The target was the flagellar protein FlgN from Sphingomonadales.

Target sequence: MSTTHETIAGQVGTLLHKLEMLIDEAVSCGAELTAALPRARVEAKLPAVVGQHSLDTLSEAVQSLVAARRQTVATHKHLDKVRELMGLPVISFGEESPKPDDKVFTTGAARTDHLRIAA

Starting minibinder sequence: MSEEEEIIEEIIELFEAMLERLEEIEKALESKGVGDVFSLKRVEAMIEIVRELLEFFRRLLEEVKREREQ

In silico complex, binder last:
Amino acid sequence: MSTTHETIAGQVGTLLHKLEMLIDEAVSCGAELTAALPRARVEAKLPAVVGQHSLDTLSEAVQSLVAARRQTVATHKHLDKVRELMGLPVISFGEESPKPDDKVFTTGAARTDHLRIAA
Amino acid sequence: MSEEEEIIEEIIELFEAMLERLEEIEKALESKGVGDVFSLKRVEAMIEIVRELLEFFRRLLEEVKREREQ
């Protein structure tokens, strides 16, 4: 294992974390818009056709973002195997940035799995 | 092919599929104006990140293959 691989693996972890954050932010934004559009149409007493194309586009985008999220989660298993096979430390992929917050969140351990969904 | 190569190729395939999805979303958002500026910028940032990850894993795959050709 070369030092170059370890340095790049740390960069992979940082990039993957940022990607996961961006996906979740986009899904949240899409869901908020999807809820707001039909409510605004009803409140404005506009015809039902108003905003249908936008709703179609948002629905497809959110579905595709959730699929991308699923694929991102799937990469963790593959990255874990690559890390193990190449002898890299556990902190090389996907976990370097958020770990200090885990101690603040859950020092007692056994009962902490209900809110700590890692991507 | 080694187990390492197989797993790295699977990672590449996952990110290639993800890139294709993100590019489709980008095109849809551009053509409609639906997801205002901040949503489109997020998708563009995701695309750049996926491209960088693909570059990394493609280089890693080449390194592993070269080590095996001895």
């Amino acid at each position: 294992m070369s030092t170059t691989h370890e340095t790049i693996a740390g960069q992979v972890g940082t990039l993957l974390h940022k990607l996961e954050m961006l996906i979740d932010e986009a899904v949240s934004c899409g869901a908020e818009l999807t809820a707001a559009l039909p409510r605004a149409r009803v409140e404005a007493k506009l015809p039902a056709v108003v905003g249908q194309h936008s709703l179609d586009t948002l629905s497809e985008a959110v579905q595709s973002l959730v699929a991308a999220r699923r694929q991102t989660v799937a990469t963790h298993k593959h990255l874990d195997k690559v890390r193990e096979l190449m002898g890299l430390p556990v902190i090389s992929f996907g976990e370097e940035s958020p770990k200090p917050d885990d101690k603040v969140f859950t020092t007692g351990a056994a009962r902490t799995d209900h809110l700590r969904i890692a991507a | 092919m080694s187990e390492e190569e197989e797993i790295i190729e699977e990672i590449i395939e996952l990110f290639e599929a993800m890139l294709e999805r993100l590019e489709e979303i980008e095109k849809a958002l551009e053509s409609k104006g639906v997801g205002d500026v901040f949503s489109l910028k997020r998708v563009e940032a995701m695309i750049e990140i996926v491209r960088e990850l693909l570059e990394f894993f493609r280089r890693l795959l080449e390194e592993v293959k070269r080590e095996r050709e001895q």

All structures and binding outcomes described here were predicted by computation rather than measured.

## Candidate 1: Leu22Ala and Ile25Arg

In the first binder helix, Leu22 grazed target Leu65, while Ile25 rested against target Ala61, Ser64 and Leu65. Leu22Ala with Ile25Arg was flagged as probably far looser than the parent, here the starting design. No reliable pose emerged. A long, charged arginine may have suited this largely nonpolar patch poorly, although neither replacement was tested alone.

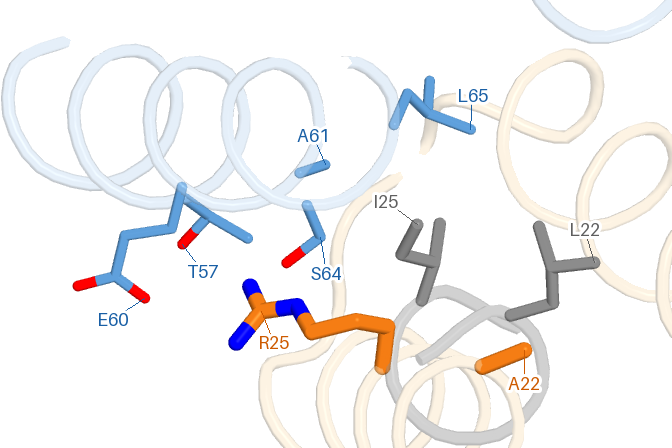
Leu22Ala and Ile25Arg near target Ala61, Ser64 and Leu65, with old side chains gray, new ones orange and target residues blue. Dashes in these pictures mark polar contacts in a single prediction; the text follows the consensus of the predictions, so the two can differ.

## Candidate 2: Arg42Asp

Arg42, in the second binder helix, contacted target Leu22, Glu25 and Ala26, forming a salt bridge with Glu25. With Arg42Asp, predicted binding was comparable, and the parent stood. Aspartate still touched target Leu22 but placed a like charge near Glu25, suggesting that the salt bridge was dispensable.

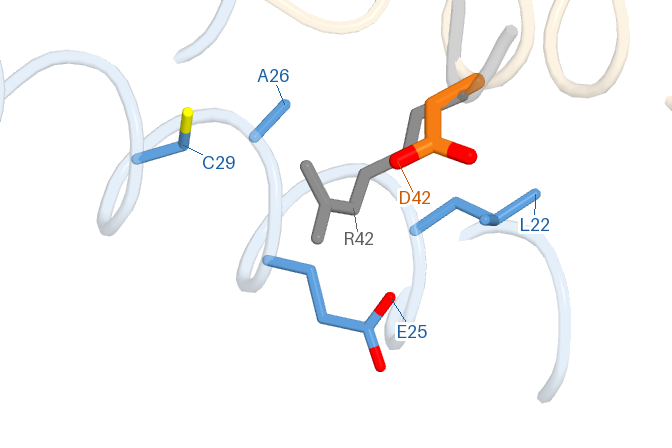
Arg42Asp beside target Leu22, Glu25 and Ala26.

## Candidate 3: Ile11Asn

Ile11, in the first binder helix, lay against target His78 and Leu79. All told, the Ile11Asn variant was predicted to bind more weakly and was dropped. Its placement was uncertain, but burying a polar amide against leucine was plausibly costly.

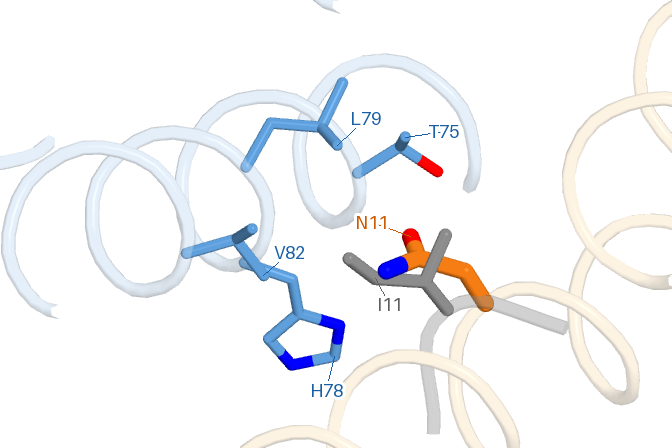
Ile11Asn near target His78 and Leu79.

## Candidate 4: Arg42Ala

Arg42Ala removed most of the binder side chain that reached target Leu22, Glu25 and Ala26. This candidate registered as probably looser than the parent and was set aside. Alanine only brushed target Leu22, so it may have lacked the contact that both arginine and aspartate supplied.

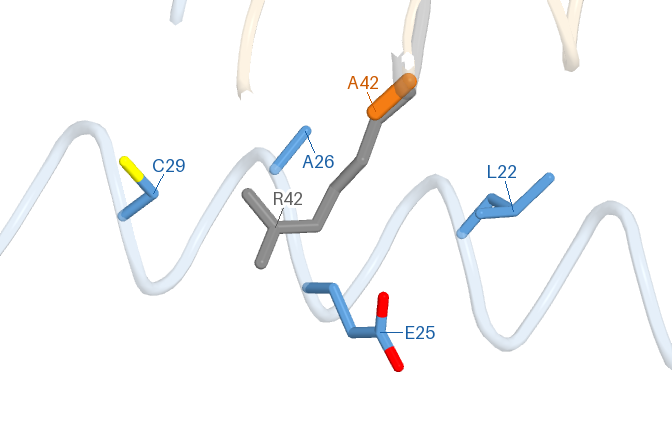
Arg42Ala near target Leu22, Glu25 and Ala26.

## Candidate 5: Ile11Phe

Ile11Phe introduced an aromatic ring where the binder's isoleucine met target His78 and Leu79. Binding was likely to be much poorer, and the parent was retained. The complex could not be modelled with confidence. Alongside the asparagine result, this suggested a site sensitive to shape as well as polarity.

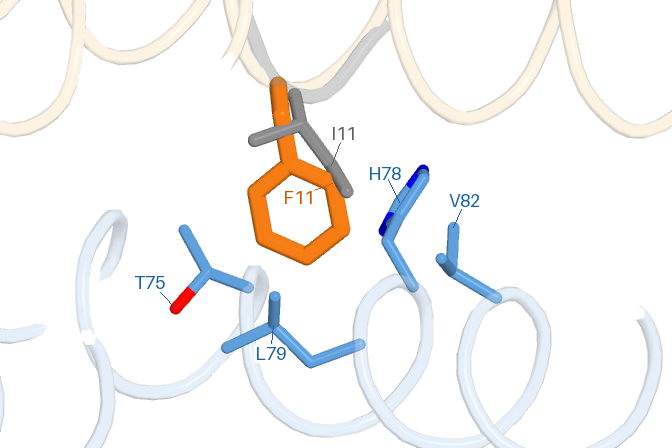
Ile11Phe, overlaid on the parent's pose, near target Thr75, His78, Leu79 and Val82.

## Candidate 6: Arg42Leu

Arg42Leu put a nonpolar side chain in place of the binder arginine adjoining target Leu22, Glu25 and Ala26. Overall, the variant was expected to bind more weakly and was discarded. Leucine touched target Glu25 and Ala26 but missed Leu22. The two better residues here, arginine and aspartate, were both charged and both met Leu22; either property might have mattered.

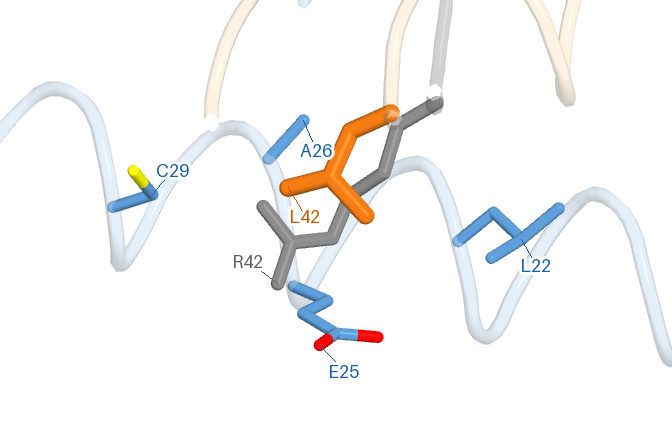
Arg42Leu beside target Leu22, Glu25 and Ala26.

## Candidate 7: Lys32Arg and Ala45Tyr

Lys32, in the binder loop, hydrogen-bonded to target His53, while Ala45 in the second helix skimmed target Leu22. Lys32Arg with Ala45Tyr was marked as probably looser, leaving the parent in place. Arginine left His53 for target Thr57; tyrosine contacted target Lys18 and Leu22, hydrogen-bonding to the former. These gains perhaps failed to offset the lost histidine interaction.

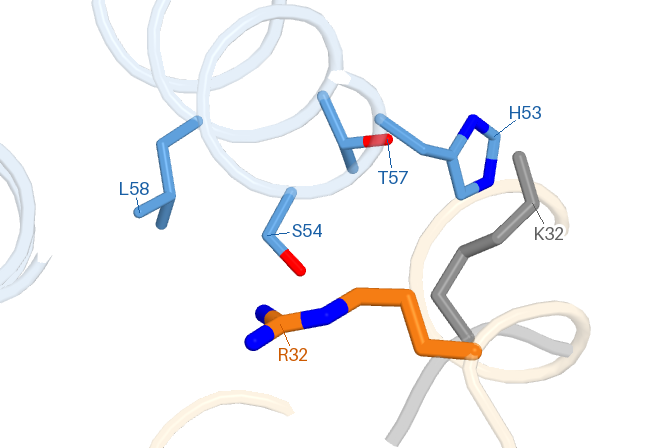
Lys32Arg near target His53, Ser54, Thr57 and Leu58.

## Candidate 8: Ile8Ser

Ile8, in the first binder helix, made only marginal contact with target Val82. With Ile8Ser, predicted binding was much poorer, and the replacement was rejected. No dependable pose was obtained. So slight a contact hardly explained the loss; isoleucine may instead have supported the binder's own fold.

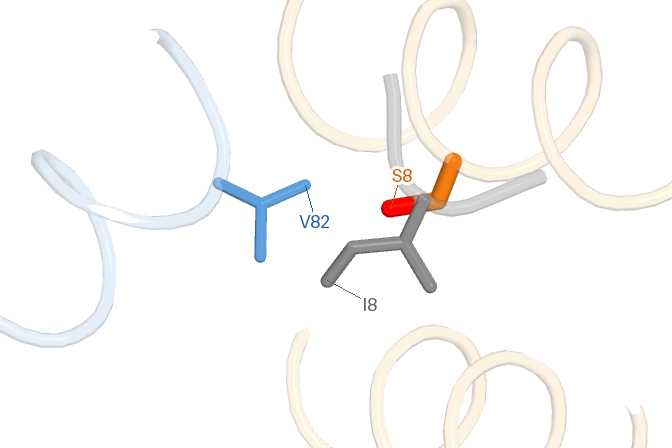
Ile8Ser near target Val82.

## Candidate 9: Phe38Ala and Ile49Ala

In the second binder helix, Phe38 covered target Cys29, and Ile49 sat against target Leu15, Lys18 and Leu19. Taken together, Phe38Ala and Ile49Ala were predicted to bind far more weakly and were abandoned. The binding geometry was unresolved. Losing hydrophobic surface at two sites was a likely cause, though their shares could not be separated.

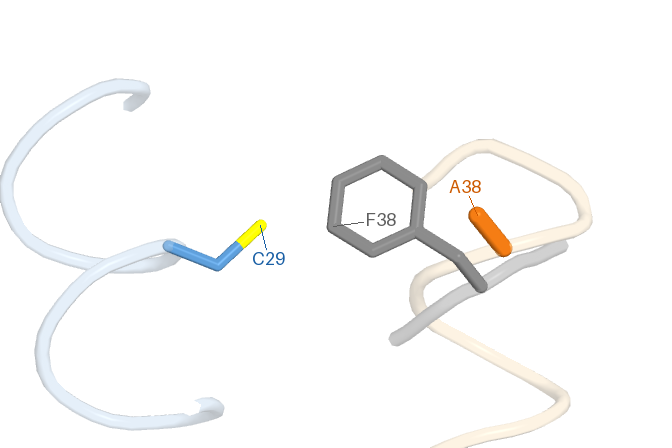
Phe38Ala near target Cys29.

## Candidate 10: Phe56Ile

Phe56, late in the second binder helix, contacted target Ile8 and Val12. Phe56Ile was flagged as probably far tighter, and this candidate became the parent. Isoleucine kept only the Val12 contact, so added contacts did not explain the gain. A smaller hydrophobic side chain may have let the helices settle together more comfortably.

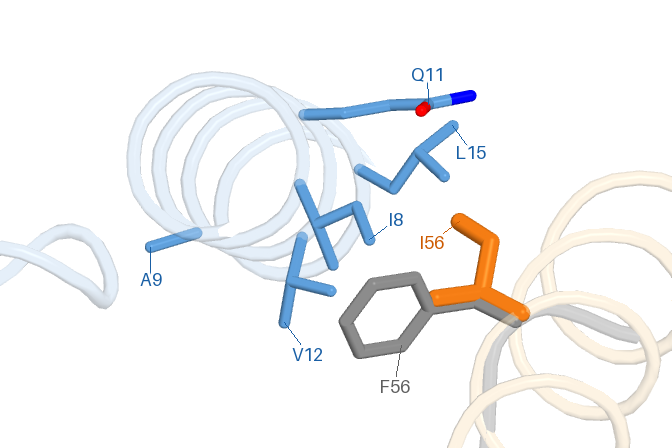
Phe56Ile near target Ile8, Gln11, Val12 and Leu15.

## Candidate 11: Glu24Lys

Glu24, in the first binder helix, had no persistent target contact. When Glu24Lys was made, predicted binding was comparable, and the parent was kept. Lysine likewise found no steady partner, consistent with an exposed position tolerant of either charge. Elsewhere, binder Phe38 gained target Leu33, while binder Leu14 lost target Ala74.

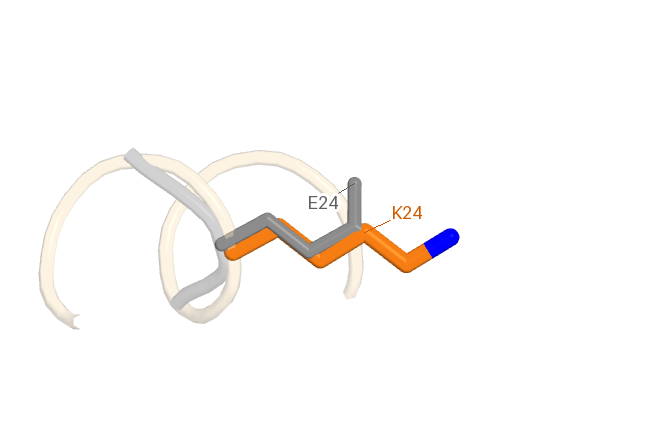
Glu24Lys, with no target residue close enough to be drawn.

## Candidate 12: Glu4Gln and Leu14Ala

Along the first binder helix, Glu4 touched target Leu85, and Leu14 lay against target Ala74 and Thr75. On balance, the variant carrying Glu4Gln and Leu14Ala was predicted to bind more weakly and was not retained. Glutamine added a hydrogen bond to the Leu85 backbone, but alanine merely grazed target Gln71, and binder Arg21 lost target Ser64 and Ala68. Reduced packing plausibly outweighed the new bond.

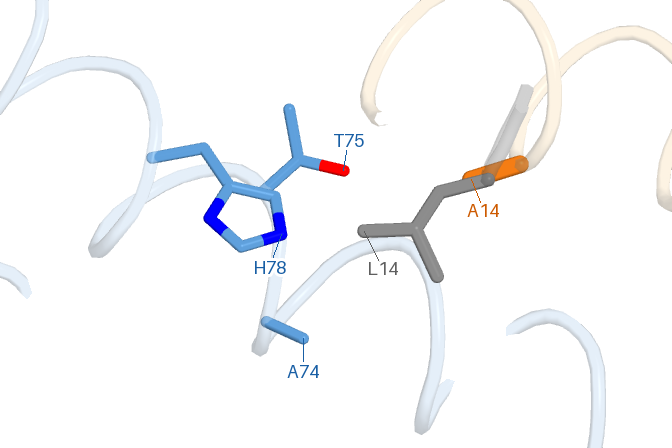
Leu14Ala near target Ala74, Thr75 and His78.

## Candidate 13: Ile7Thr and Ile25Ala

In the parent's first helix, Ile7 contacted target His78, Lys81 and Val82, while Ile25 met target Ser64 and Leu65. Ile7Thr with Ile25Ala emerged as probably tighter and became the parent. Threonine preserved all of isoleucine's partners, and alanine kept Leu65. Binder Glu3, Ile11 and Leu22 gained target Lys81, Val82 and Ala68, respectively, although binder Arg21 lost target Ser64. The smaller pair may jointly have let the helix sit closer.

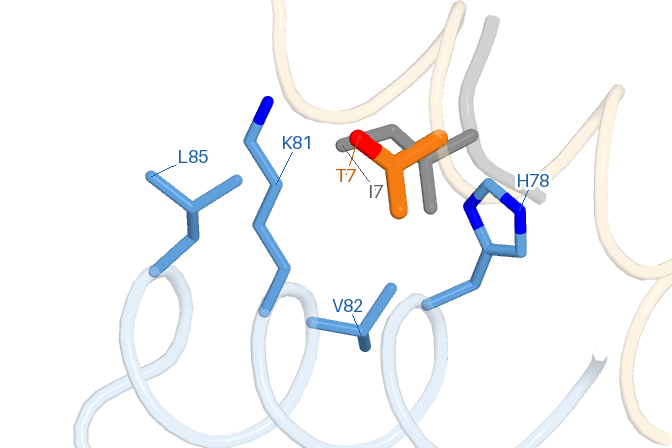
Ile7Thr beside target His78, Lys81 and Val82.

## Candidate 14: Glu3Asp and Glu52Gln

Binder Glu3 touched target Leu85 and formed a salt bridge with target Lys81; Glu52, on the other helix, touched target Leu15. With Glu3Asp and Glu52Gln, binding was likely to be comparable, so the parent remained. The shorter aspartate lost Lys81 and scarcely reached Leu85, glutamine kept Leu15, and binder Met18 gained target Leu19. The salt bridge seemed to contribute little, unless the other changes compensated.

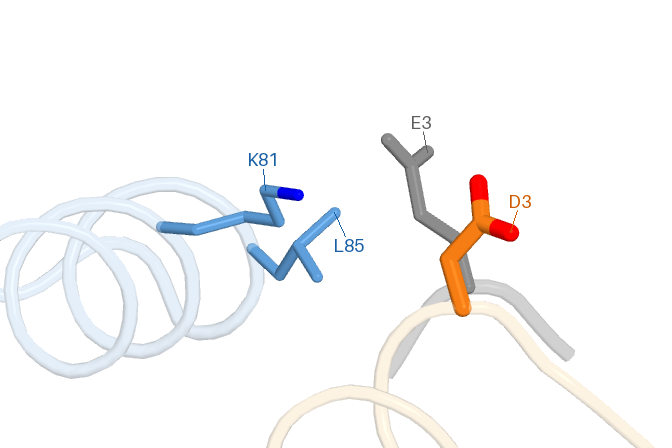
Glu3Asp near target Lys81 and Leu85.

## Candidate 15: Ile49Val and Ile56Ala

In the second binder helix, Ile49 contacted target Leu15, Lys18 and Leu19, and Ile56 contacted target Gln11 and Val12. All told, Ile49Val with Ile56Ala was predicted to bind more weakly and was dropped. Valine retained the same partners, whereas alanine only skimmed target Ile8 and Val12, and several contacts shifted elsewhere. Position 56 may have become too small, although an effect of valine could not be excluded.

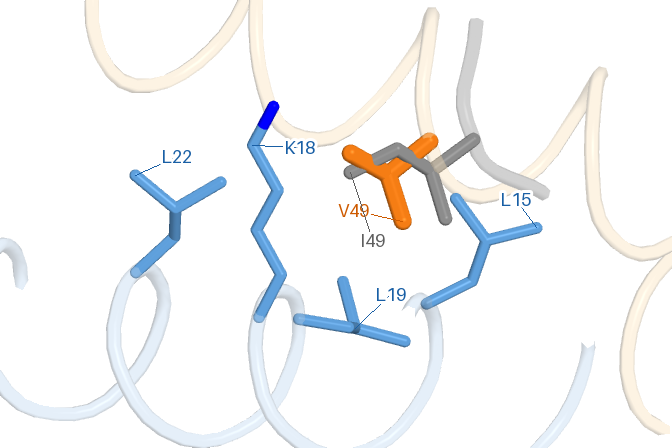
Ile49Val beside target Leu15, Lys18 and Leu19.

## Candidate 16: Val43Thr and Met46Ala

Also in the second binder helix, Val43 brushed target Leu65, while Met46 lay among target Leu19, Leu22, Ile23 and Leu65. Val43Thr with Met46Ala was flagged as probably tighter and was carried forward. Both new residues touched the target only lightly. However, binder Leu14, Leu22 and Phe38 gained target His78, Ile23 and Glu25, respectively, while binder Val34 lost target Ser54. Reduced central bulk may have improved the surrounding fit, but neither replacement was isolated.

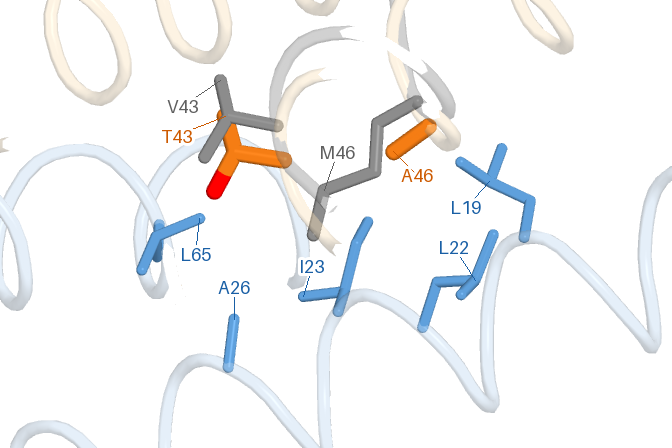
Val43Thr and Met46Ala near target Leu19, Leu22, Ile23, Ala26 and Leu65.

## The resulting design

The best design overall was candidate 16, combining Ile7Thr, Ile25Ala, Val43Thr, Met46Ala and Phe56Ile. Its interface was modelled confidently, and it was predicted to bind far more strongly than the starting design.

Final sequence: MSEEEETIEEIIELFEAMLERLEEAEKALESKGVGDVFSLKRTEAAIEIVRELLEIFRRLLEEVKREREQ

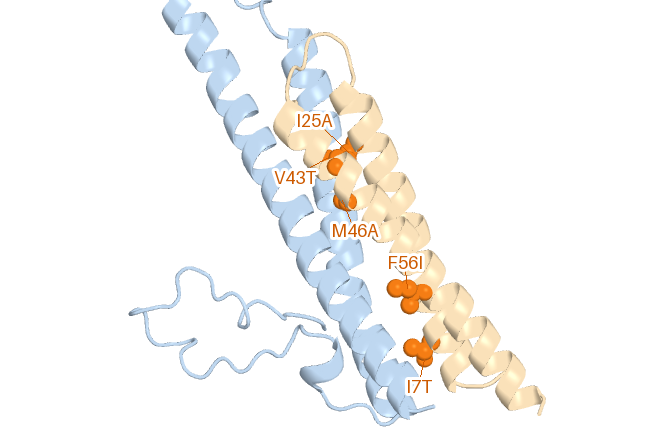
The final complex, with the target pale blue, the binder pale orange and side chains differing from the start as orange spheres.

The predictions favored two binder helices presenting hydrophobic side chains of moderate size. The clearest preferences were for isoleucine at binder position 11, against target His78, Leu79 and Val82, and at position 56, against target Gln11 and Val12. Binder Ile8 also mattered, perhaps structurally. Paired replacements more tentatively supported keeping binder Leu14 by target Ala74 and Thr75, Phe38 by target Cys29, and Ile49 by target Leu15 and Leu19.

Smaller residues were favored in pairs at binder positions 7 and 25, and at 43 and 46, with threonine and alanine in each pair. Position 42 did best with a charged residue reaching target Leu22, and individual salt bridges appeared dispensable. The predictions argued against phenylalanine at binder positions 11 and 56, asparagine at 11, serine at 8, alanine or leucine at 42 and, less certainly, arginine at 25 or alanine at 56.